# Reading a Nanobody Interface Through Its Replacements

Target, the DUF4760 domain-containing protein from Paracoccaceae: MSDLFSRLGSPEWQWIWAALQTFTLIGGFYFVIRQIRLAQVQNSISHLNFFREIWISPAILRARRSFNAAPVVADGEIRAHEDVMCLFFNDIGIAIRTGQVDKVHVVRFFGFFVEGYWLLMSEQIQRCRDRASDPSIYGSFERLYEIVIQENERYGLGTLTASRLGMFVKEEAALANFYLDAPA

Starting nanobody, numbered like the target sequentially along the chain: QVQLVESGGGLVQAGGSLRLSCAASGFSVSTADSRWYRQAPGKEREWVAAIYSDGGETYYADSVKGRFTISRDNAKNTVYLQMNSLKPEDTAVYYCNVSLKVTDYVYEHYWGQGTQVTVSA

In silico complex, binder last:
């Protein structure tokens, strides 16, 4: 024991201490990088869950239902329920652009609805942009729609057709009524 | 079949005028919203002007207000863009676009091939 202690500070042991220190530093950097990546994944999941909670909130459910009772009229005057829905998807589009949520997860959970509401609103939005001389209105919602269409084509998935939009509106109203009427 | 053919592009000196035409077939321009867009090299496509089927209302981008006029001739089934006081910044490929209602819920957009407009200093 005493002979071992006298050798721990000797020159022949310095390379062993240097190697241990190097290994510890590499392990420490790996741990820090892993923690940063885990935090980024958790942050993305939290943002996705936030949007999913809003999606079934009473305010959003009432807006989803209102598309059946008050069909979109392409006059360029955005109604309150239309604005609520367009802003919801616009915020998701911003969250993708800023790296706050993963686009693959958004397409998986919201892709069908993004398609439906964009097709319902696209001409209304275009007339609104024309009247305001502002082509950027709901621009991140449009970008989100492009991402959804691109991902669907990449995987050979079908897209929501014009013939299905009437049914889509009715299905959305029925689903919204189910959630709004469900016992607490 | 819906087709749009642009014409009237070319080279013109700054301050000059040019009239673009968009000849439509397969539908009546009186039933469609018609728009002009332009795309300069290396830039995104930019909306320029619109004329609506209902009432013939017209709208313009701020960059072209007072210089450009959109119009349509229903008898010739043609949409026009009269461009006056042209600037080098107006140099782009100009595209005609129409929006047609195909169901109670859906509009489809159709595009022409584009016509080049070049404004020299």
């Amino acid at each position: 024991m005493s002979d071992l202690f006298s050798r721990l500070g000797s020159p022949e042991w310095q390379w062993i201490w240097a190697a241990l220190q190097t290994f510890t530093l590499i392990g420490g950097f790996y741990f820090v990088i892993r923690q940063i990546r885990l935090a980024q994944v958790q942050n993305s999941i939290s943002h996705l869950n936030f949007f999913r909670e809003i999606w079934i909130s009473p305010a959003i459910l009432r807006a989803r239902r209102s598309f059946n009772a008050a069909p979109v009229v392409a006059d360029g005057e955005i109604r309150a329920h239309e604005d609520v829905m367009c802003l919801f998807f616009n915020d998701i589009g911003i969250a993708i652009r800023t790296g706050q949520v993963d686009k693959v997860h958004v397409v998986r959970f919201f892709g069908f609805f993004v398609e439906g509401y964009w097709l319902l609103m696209s001409e209304q939005i275009q007339r609104c942009r024309d009247r305001a001389s502002d082509p950027s209105i709901y621009g991140s919602f449009e970008r989100l729609y492009e991402i959804v269409i691109q991902e669907n084509e990449r995987y050979g998935l079908g897209t929501l057709t014009a013939s299905r939009l009437g049914m889509f509106v009715k299905e959305e109203a029925a689903l919204a009524n189910f959630y709004l009427d469900a016992p607490a | 079949q819906v087709q749009l053919v642009e014409s009237g592009g070319g080279l013109v000196q700054a301050g000059g005028s040019l009239r673009l035409s968009c000849a439509a077939s397969g539908f009546s321009v009186s039933t469609a919203d018609s728009r002009w867009y332009r795309q300069a090299p290396g830039k995104e496509r930019e909306w320029v002007a619109a004329i609506y089927s209902d009432g013939g209302e017209t709208y313009y981008a701020d960059s072209v207000k007072g210089r450009f006029t959109i119009s349509r001739d229903n008898a010739k089934n043609t949409v026009y863009l009269q461009m006056n006081s042209l600037k080098p910044e107006d140099t782009a490929v100009y595209y005609c676009n129409v929006s047609l209602k195909v169901t109670d819920y859906v509009y489809e957009h159709y595009w022409g091939q584009g016509t080049q407009v070049t404004v020299s200093a």

Every structure and binding effect described here is computed; the effects are plausible, but they are predictions, and none has been measured.

## Around E123 and R127

Trial 1 makes four replacements in the starting nanobody, which is the first parent sequence: S to A at position 53 and D to I at position 54, both in CDR2, and S to M at position 99 and H to R at position 109, both in CDR3. The fourfold variant is predicted to bind the target far worse, so the parent sequence stays as it is. In the parent, D54 forms a salt bridge with the target's R127, S99 and H109 each hydrogen-bond to the target's E123, and S53 makes only slight contact with R127. The variant's modelled pose is too uncertain to show what replaces these contacts. Isoleucine carries no charge to pair with R127, which probably contributes, but the four effects cannot be separated.

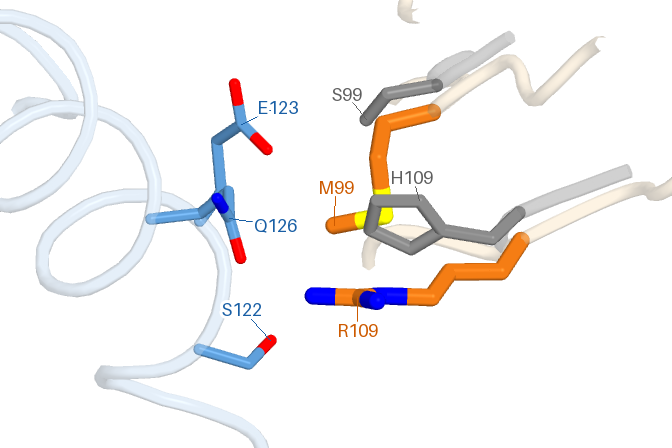
Close-up of H to R at position 109 and S to M at position 99, with the old side chains gray, the new ones orange and the target's S122, E123 and Q126 blue. Throughout, dashed lines are the polar contacts of just the one model drawn; only those that persist from model to model count as bonds in the text.

Trial 2 returns to the same parent and makes four replacements: Y to M at position 59 in CDR2, and S to Y at position 99, V to Q at position 106 and Y to V at position 107 in CDR3. With all four in place, the binder appears, by prediction, to underperform the parent sequence by a wide margin, and none is carried forward. Before the change, Y59 packs against the target's D130 and R131, S99 hydrogen-bonds to E123, V106 lies against A162 and L165, and Y107 packs against A74 and E123. No reliable pose is available for the variant. Glutamine is more polar than valine and may suit A162 and L165 less well, but that is only one of four changes.

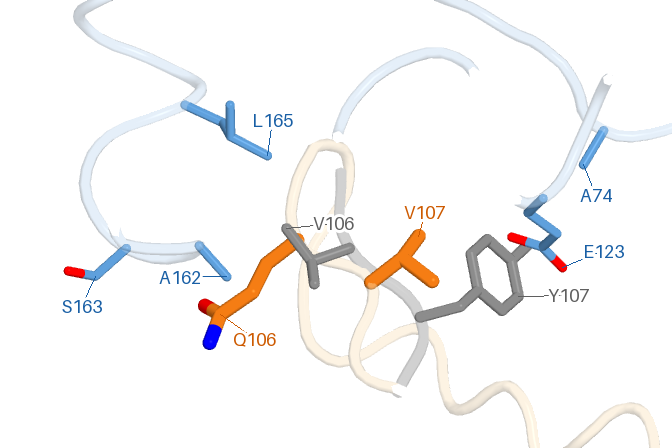
Close-up of V to Q at position 106 and Y to V at position 107, with the target's A74, E123, A162, S163 and L165.

Trial 3 makes one replacement, D to R at position 33 in CDR1. Binding to the target is what is examined for this variant, and the predicted result is a large loss relative to the parent sequence, which is kept. D33 has mixed surroundings on the target: it forms a salt bridge with R127 but also sits close to E123, which carries the same negative charge. Arginine reverses both relationships, giving up the attraction to R127 while offering a possible one to E123. Charge alone therefore does not settle the matter, and the variant's pose is too uncertain to say more.

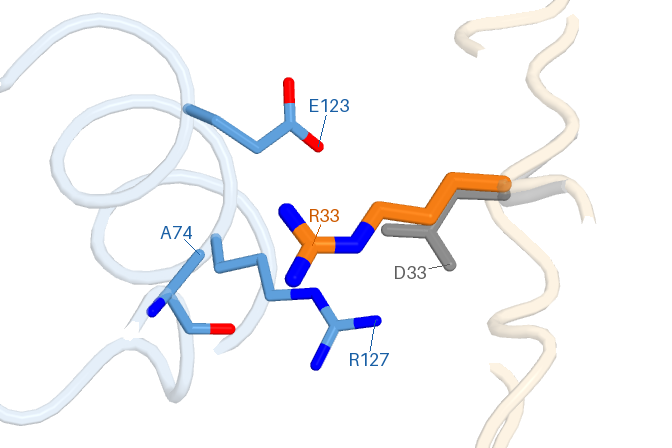
Close-up of D to R at position 33, the variant laid onto the parent's pose, with the target's A74, E123 and R127.

Trial 4 also makes one replacement, D to Q at position 54 in CDR2. The variant is predicted to bind the target worse, and the parent sequence remains unchanged. D54 pairs with the target's R127 through a salt bridge. Glutamine is polar but uncharged, so it cannot form that salt bridge, and this is a likely reason for the loss. The new contacts themselves cannot be read with confidence.

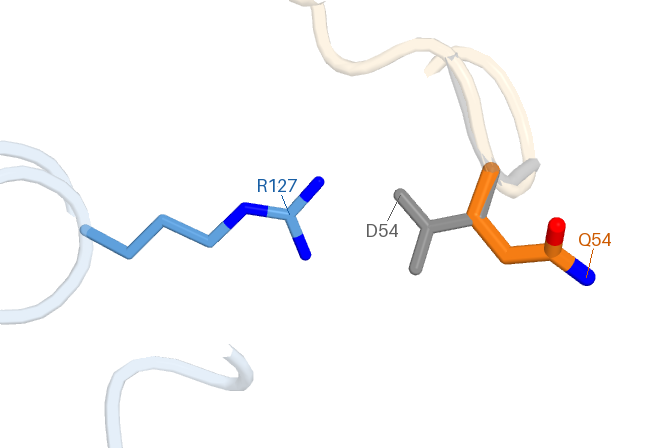
Close-up of D to Q at position 54, the variant laid onto the parent's pose, with the target's R127.

## The CDR1 and CDR2 Surface Near D130

Trial 5 combines R to N at position 35 in CDR1 with three CDR3 replacements: S to N at position 99, T to D at position 103 and Y to R at position 107. With these in place, the binder is predicted to fall far short of the parent sequence, which carries on unaltered. R35 is a busy residue in the parent: it forms salt bridges with the target's E123 and D130 and packs against Q126, though it also lies near the like-charged R127. S99 hydrogen-bonds to E123, Y107 packs against A74 and E123, and T103 has only a light contact with A162. Asparagine at position 35 has no positive charge for the two acids, a plausible part of the loss. The model gives no dependable pose, and no single replacement can be blamed.

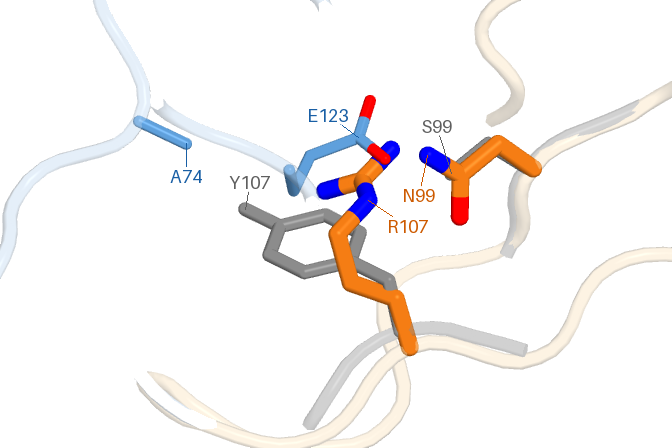
Close-up of Y to R at position 107 and S to N at position 99, the variant laid onto the parent's pose, with the target's A74 and E123.

Trial 6 tests Y to R at position 52 in CDR2. Binding to the target is what is examined for this variant, and the predicted result is a loss relative to the parent sequence, so Y52 is retained. Y52 packs against the target's R127 and D130, hydrogen-bonds to D130, and uses its side chain to hydrogen-bond to the backbone of R127. Arginine might attract D130, but it also brings a positive charge towards R127, and that repulsion may count against it. The pose is not firm enough to check.

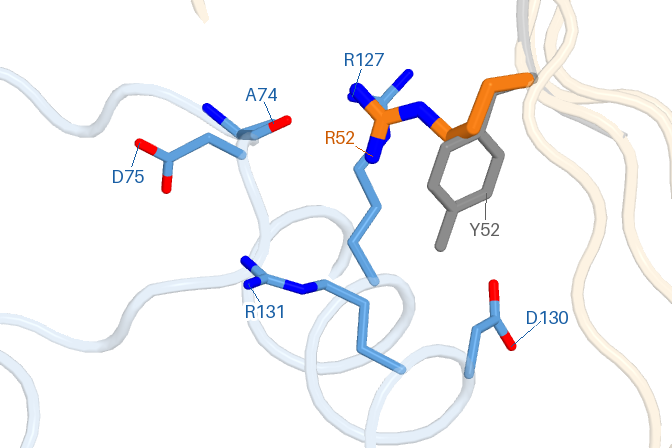
Close-up of Y to R at position 52, the variant laid onto the parent's pose, with the target's A74, D75, R127, D130 and R131.

Trial 7 makes four replacements: D to S at position 33 and R to F at position 35 in CDR1, S to D at position 53 in CDR2, and S to L at position 99 in CDR3. The combined variant is predicted to bind the target far worse, and the parent sequence is kept. The parent uses D33 to pair with R127, R35 to pair with E123 and D130, and S99 to hydrogen-bond to E123, while S53 only brushes R127. Serine and phenylalanine remove the charges at positions 33 and 35, which probably weakens this charged patch. The uncertain pose leaves the individual contributions open.

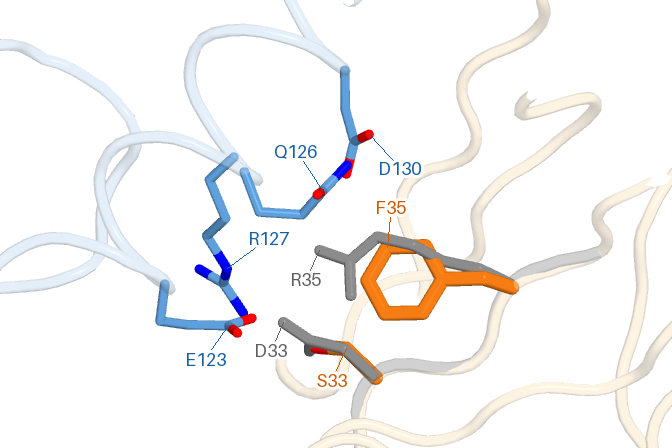
Close-up of R to F at position 35 and D to S at position 33, the variant laid onto the parent's pose, with the target's E123, Q126, R127 and D130.

Trial 8 replaces Y with N at position 59 in CDR2. With asparagine in place, the binder appears, by prediction, to underperform the parent sequence badly, and Y59 stays. In the parent, the tyrosine packs against the target's D130 and R131. Asparagine is much smaller and has no aromatic ring, so it probably cannot supply the same packing. Its own contacts are not confidently modelled.

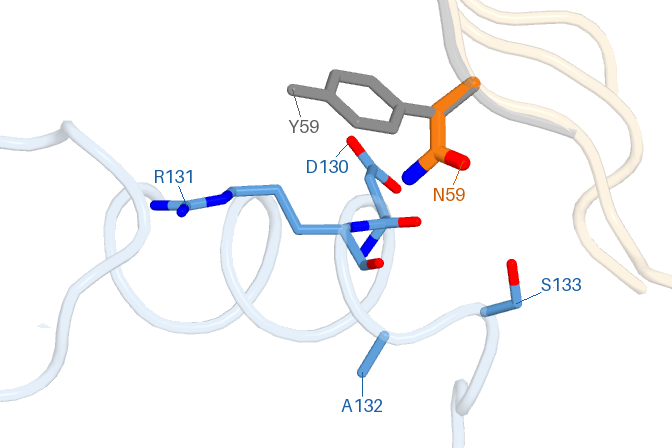
Close-up of Y to N at position 59, the variant laid onto the parent's pose, with the target's D130, R131, A132 and S133.

Trial 9 replaces R with K at position 35 in CDR1. Binding to the target is what is examined for this variant, and the predicted result is approximate parity with the parent sequence; the replacement is not carried forward. Here the pose can be read. K35 keeps the salt bridge with the target's D130 but loses the one with E123 and the packing against Q126. Elsewhere, the binder's E57 gains a salt bridge with R127, while D33 loses its own and Y52 loses its hydrogen bond to the R127 backbone. Keeping a positive charge near D130 may be why the swap is tolerated.

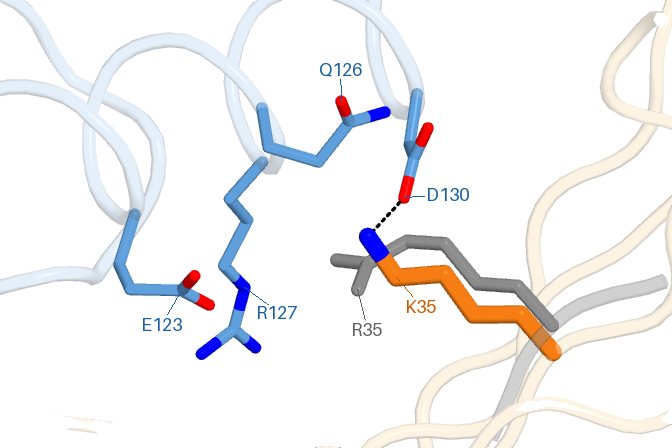
Close-up of R to K at position 35, with the target's E123, Q126, R127 and D130.

## The CDR3 Stretch Near A162 and L165

Trial 10 replaces T with N at position 103 in CDR3. The variant is predicted to bind the target better, and N103 becomes part of the parent sequence. The visible change is small: T103 touches the target's A162 only lightly, and N103 touches A162 and the neighbouring S163, again lightly. These contacts do not fully explain the predicted gain.

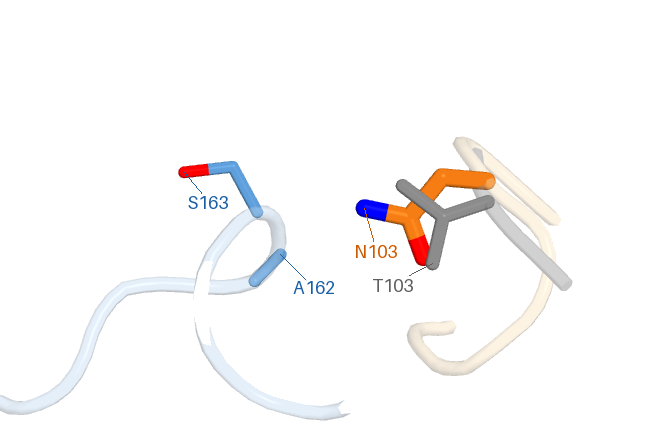
Close-up of T to N at position 103, with the target's A162 and S163.

Trial 11 starts from the parent with N103 and makes four replacements: Y to L at position 52 and S to G at position 53 in CDR2, and Y to F at position 105 and Y to V at position 107 in CDR3. With these in place, the binder is predicted to do far worse than the parent sequence, which is kept. Y52 packs against R127 and D130 and hydrogen-bonds to both, Y105 packs against the target's L165 and G166, Y107 packs against A74 and E123, and S53 adds little. Leucine cannot make the side-chain hydrogen bonds of Y52, a probable cost. The variant has no trustworthy pose, and the four changes remain entangled.

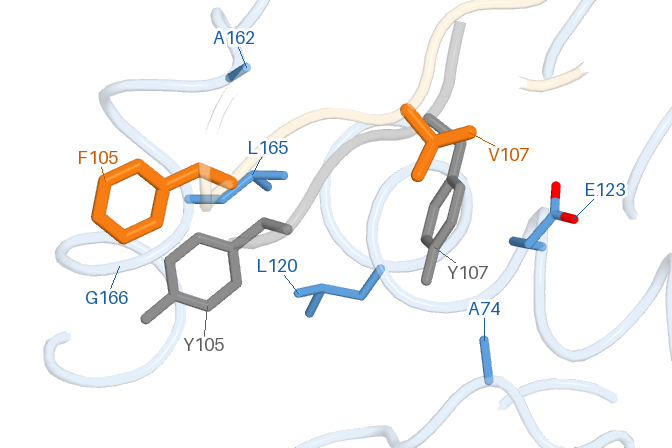
Close-up of Y to F at position 105 and Y to V at position 107, the variant laid onto the parent's pose, with the target's A74, L120, E123, A162, L165 and G166.

Trial 12 replaces V with Y at position 106 in CDR3. Binding to the target is what is examined for this variant, and the predicted result is a gain over the parent sequence, so Y106 is carried forward. In this parent, V106 packs against the target's A162 alone. Y106 reaches L119, A162 and L165, and the neighbouring Y105 also gains packing against V169. The larger aromatic side chain probably helps by covering more of this largely nonpolar surface.

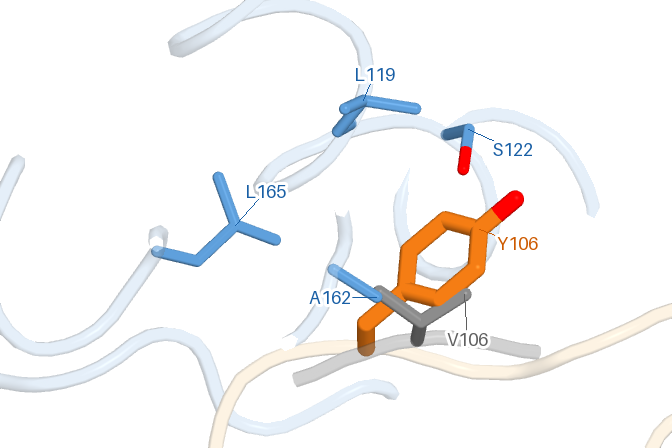
Close-up of V to Y at position 106, with the target's L119, S122, A162 and L165.

## From A74 to L165, Across All Three CDRs

Trial 13 makes four replacements in the parent with N103 and Y106: D to R at position 33 in CDR1, D to E at position 54 in CDR2, and Y to F at position 107 and H to K at position 109 in CDR3. The fourfold variant is predicted to bind the target better, and all four enter the parent sequence. R33 now forms a salt bridge with E123, packs against A74 and E123, and hydrogen-bonds through its side chain to the backbone of A74, though it lies near the like-charged R127. F107 keeps the packing of Y107 against A74 and E123. E54 and K109 make only slight contacts, so the D54 salt bridge and the H109 hydrogen bond are lost. Meanwhile, E57 gains a salt bridge with R127. The new pairing of R33 with E123 may contribute, but the gain belongs to the group.

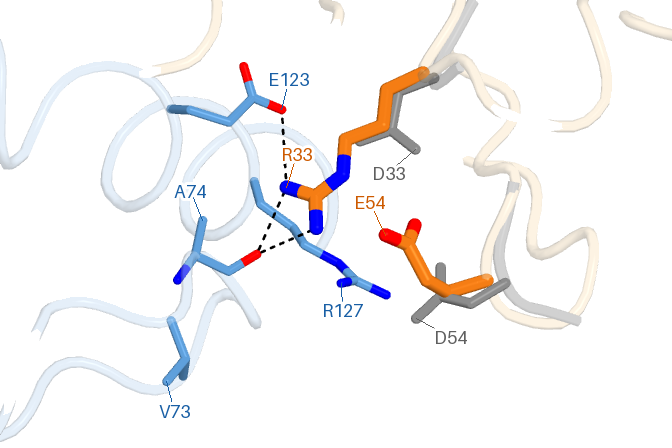
Close-up of D to R at position 33 and D to E at position 54, with the target's V73, A74, E123 and R127.

Trial 14 replaces Y with W at position 106. With tryptophan in place, the binder appears, by prediction, to underperform the parent sequence, and Y106 stays. Both side chains pack against the target's L119, A162 and L165. The listed contacts therefore do not explain the loss.

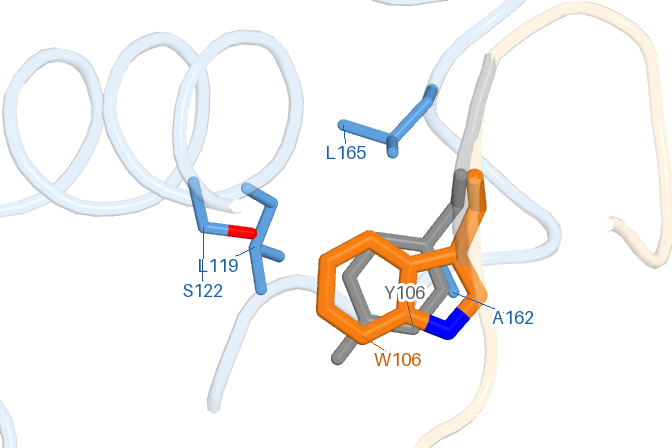
Close-up of Y to W at position 106, with the target's L119, S122, A162 and L165.

Trial 15 replaces A with R at position 50 in CDR2. Binding to the target is what is examined for this variant, and the predicted result is a large loss relative to the parent sequence, which keeps A50. The new arginine forms a salt bridge with D130 and packs against Q126, where A50 only packs against D130. Y52 and E54 also gain contacts with R127. However, R35 loses its salt bridge with D130 and its packing against Q126, and W47 loses a hydrogen bond to D130. The second positive charge probably competes with R35 for the same acid.

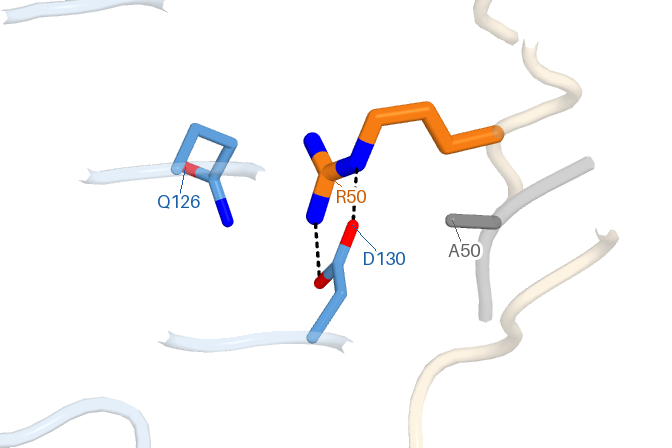
Close-up of A to R at position 50, with the target's Q126 and D130.

Trial 16 replaces Y with G at position 59 in CDR2. The variant is predicted to bind the target worse, and the parent sequence is retained. Y59 packs against D130 and R131, whereas G59 has no lasting contact with the target. R35 gains packing against D130 and E57 gains a salt bridge with R131, but these do not appear to compensate. The loss of the aromatic side chain is the likely reason.

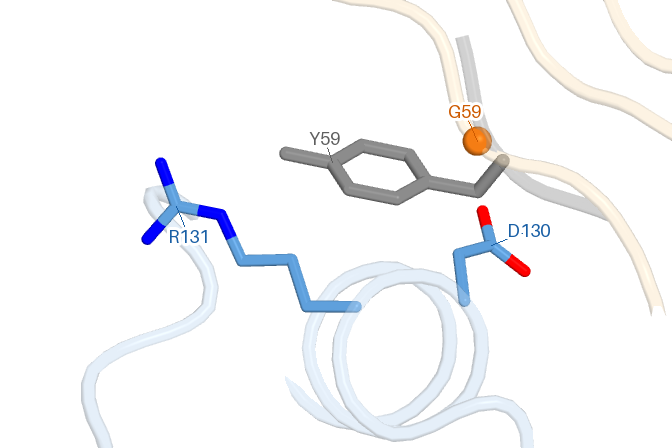
Close-up of Y to G at position 59, with the target's D130 and R131.

Trial 17 replaces Y with R at position 106. With arginine in place, the binder is predicted to underperform the parent sequence, and Y106 is kept. R106 still packs against L119, A162 and L165, so the contact partners do not change. A charged side chain is probably less at home beside these nonpolar residues.

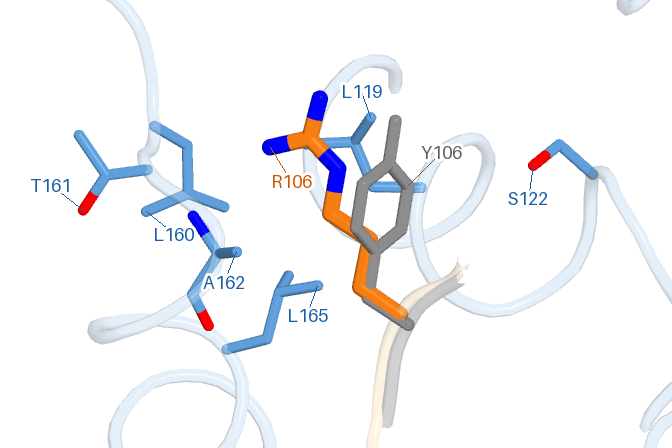
Close-up of Y to R at position 106, with the target's L119, S122, L160, T161, A162 and L165.

Trial 18 replaces F with V at position 107 in CDR3. Binding to the target is what is examined for this variant, and the predicted result is a loss relative to the parent sequence, so F107 remains. F107 packs against A74 and E123, while V107 keeps no steady contact with the target. The smaller, non-aromatic side chain probably cannot fill the same role.

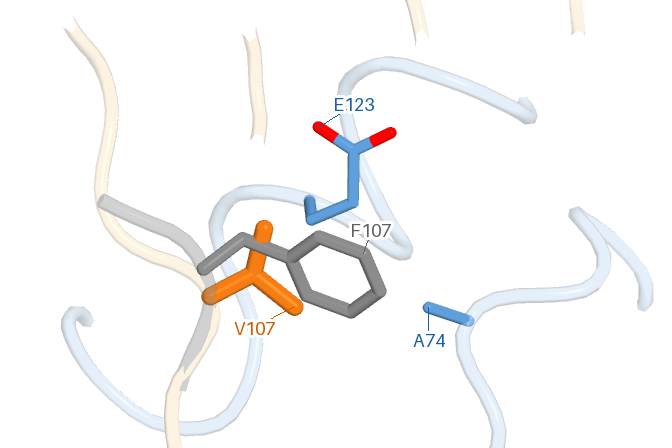
Close-up of F to V at position 107, with the target's A74 and E123.

The overall best design is the parent sequence from Trial 13, carrying R33, E54, N103, Y106, F107 and K109. It is predicted to bind far better than the starting nanobody, and its interface is modelled with confidence.

Final nanobody: QVQLVESGGGLVQAGGSLRLSCAASGFSVSTARSRWYRQAPGKEREWVAAIYSEGGETYYADSVKGRFTISRDNAKNTVYLQMNSLKPEDTAVYYCNVSLKVNDYYFEKYWGQGTQVTVSA

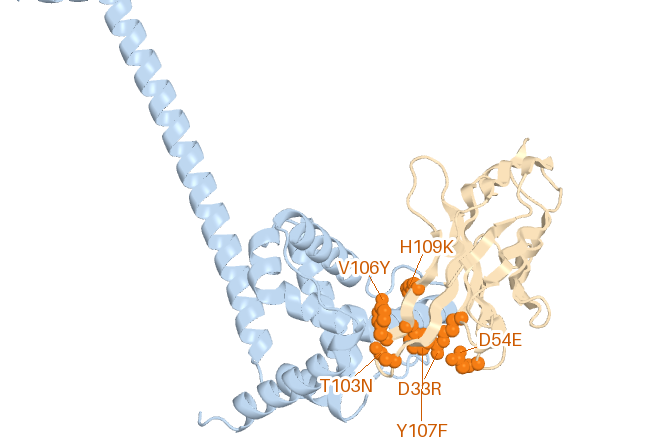
The whole final complex, with the target in pale blue, the binder in pale orange and the side chains that differ from the start as orange spheres.

## What This Target Wants From a Binder

The predictions favor a binder that meets two kinds of surface at once: a charged patch formed by the target's E123, R127, D130 and R131, and a largely nonpolar one formed by L119, L120, A162, L165, G166 and V169.

On the charged patch, position 35 favors a positive side chain; arginine and lysine score alike, while asparagine and phenylalanine appear only in losing groups. Position 50 favors small alanine over a second arginine. Tyrosine is favored at position 52, where arginine alone is worse, and at position 59, where asparagine and glycine are each worse. At position 54, losing the acid for glutamine costs binding, while glutamate is accepted within a winning group. Position 33 depends on context: arginine alone fails in the starting nanobody, yet belongs to the group that succeeds later.

On the nonpolar surface, position 106 favors tyrosine over valine, tryptophan and arginine. Y105 also packs here, but its replacement is never tested alone. Asparagine is favored over threonine at position 103, and in the final model its side chain hydrogen-bonds to the backbone of A162. Position 107, beside A74 and E123, favors an aromatic residue, with valine alone predicted to be worse.

Some positions remain open. S99 hydrogen-bonds to E123, and every variant that replaces it does far worse, but always alongside other changes. Lysine at position 109 likewise arrives only in a group. What the predictions advise against is removing the aromatic residues at positions 59 and 107, placing arginine at positions 50, 52 or 106, and judging a charge reversal without regard to its neighbours.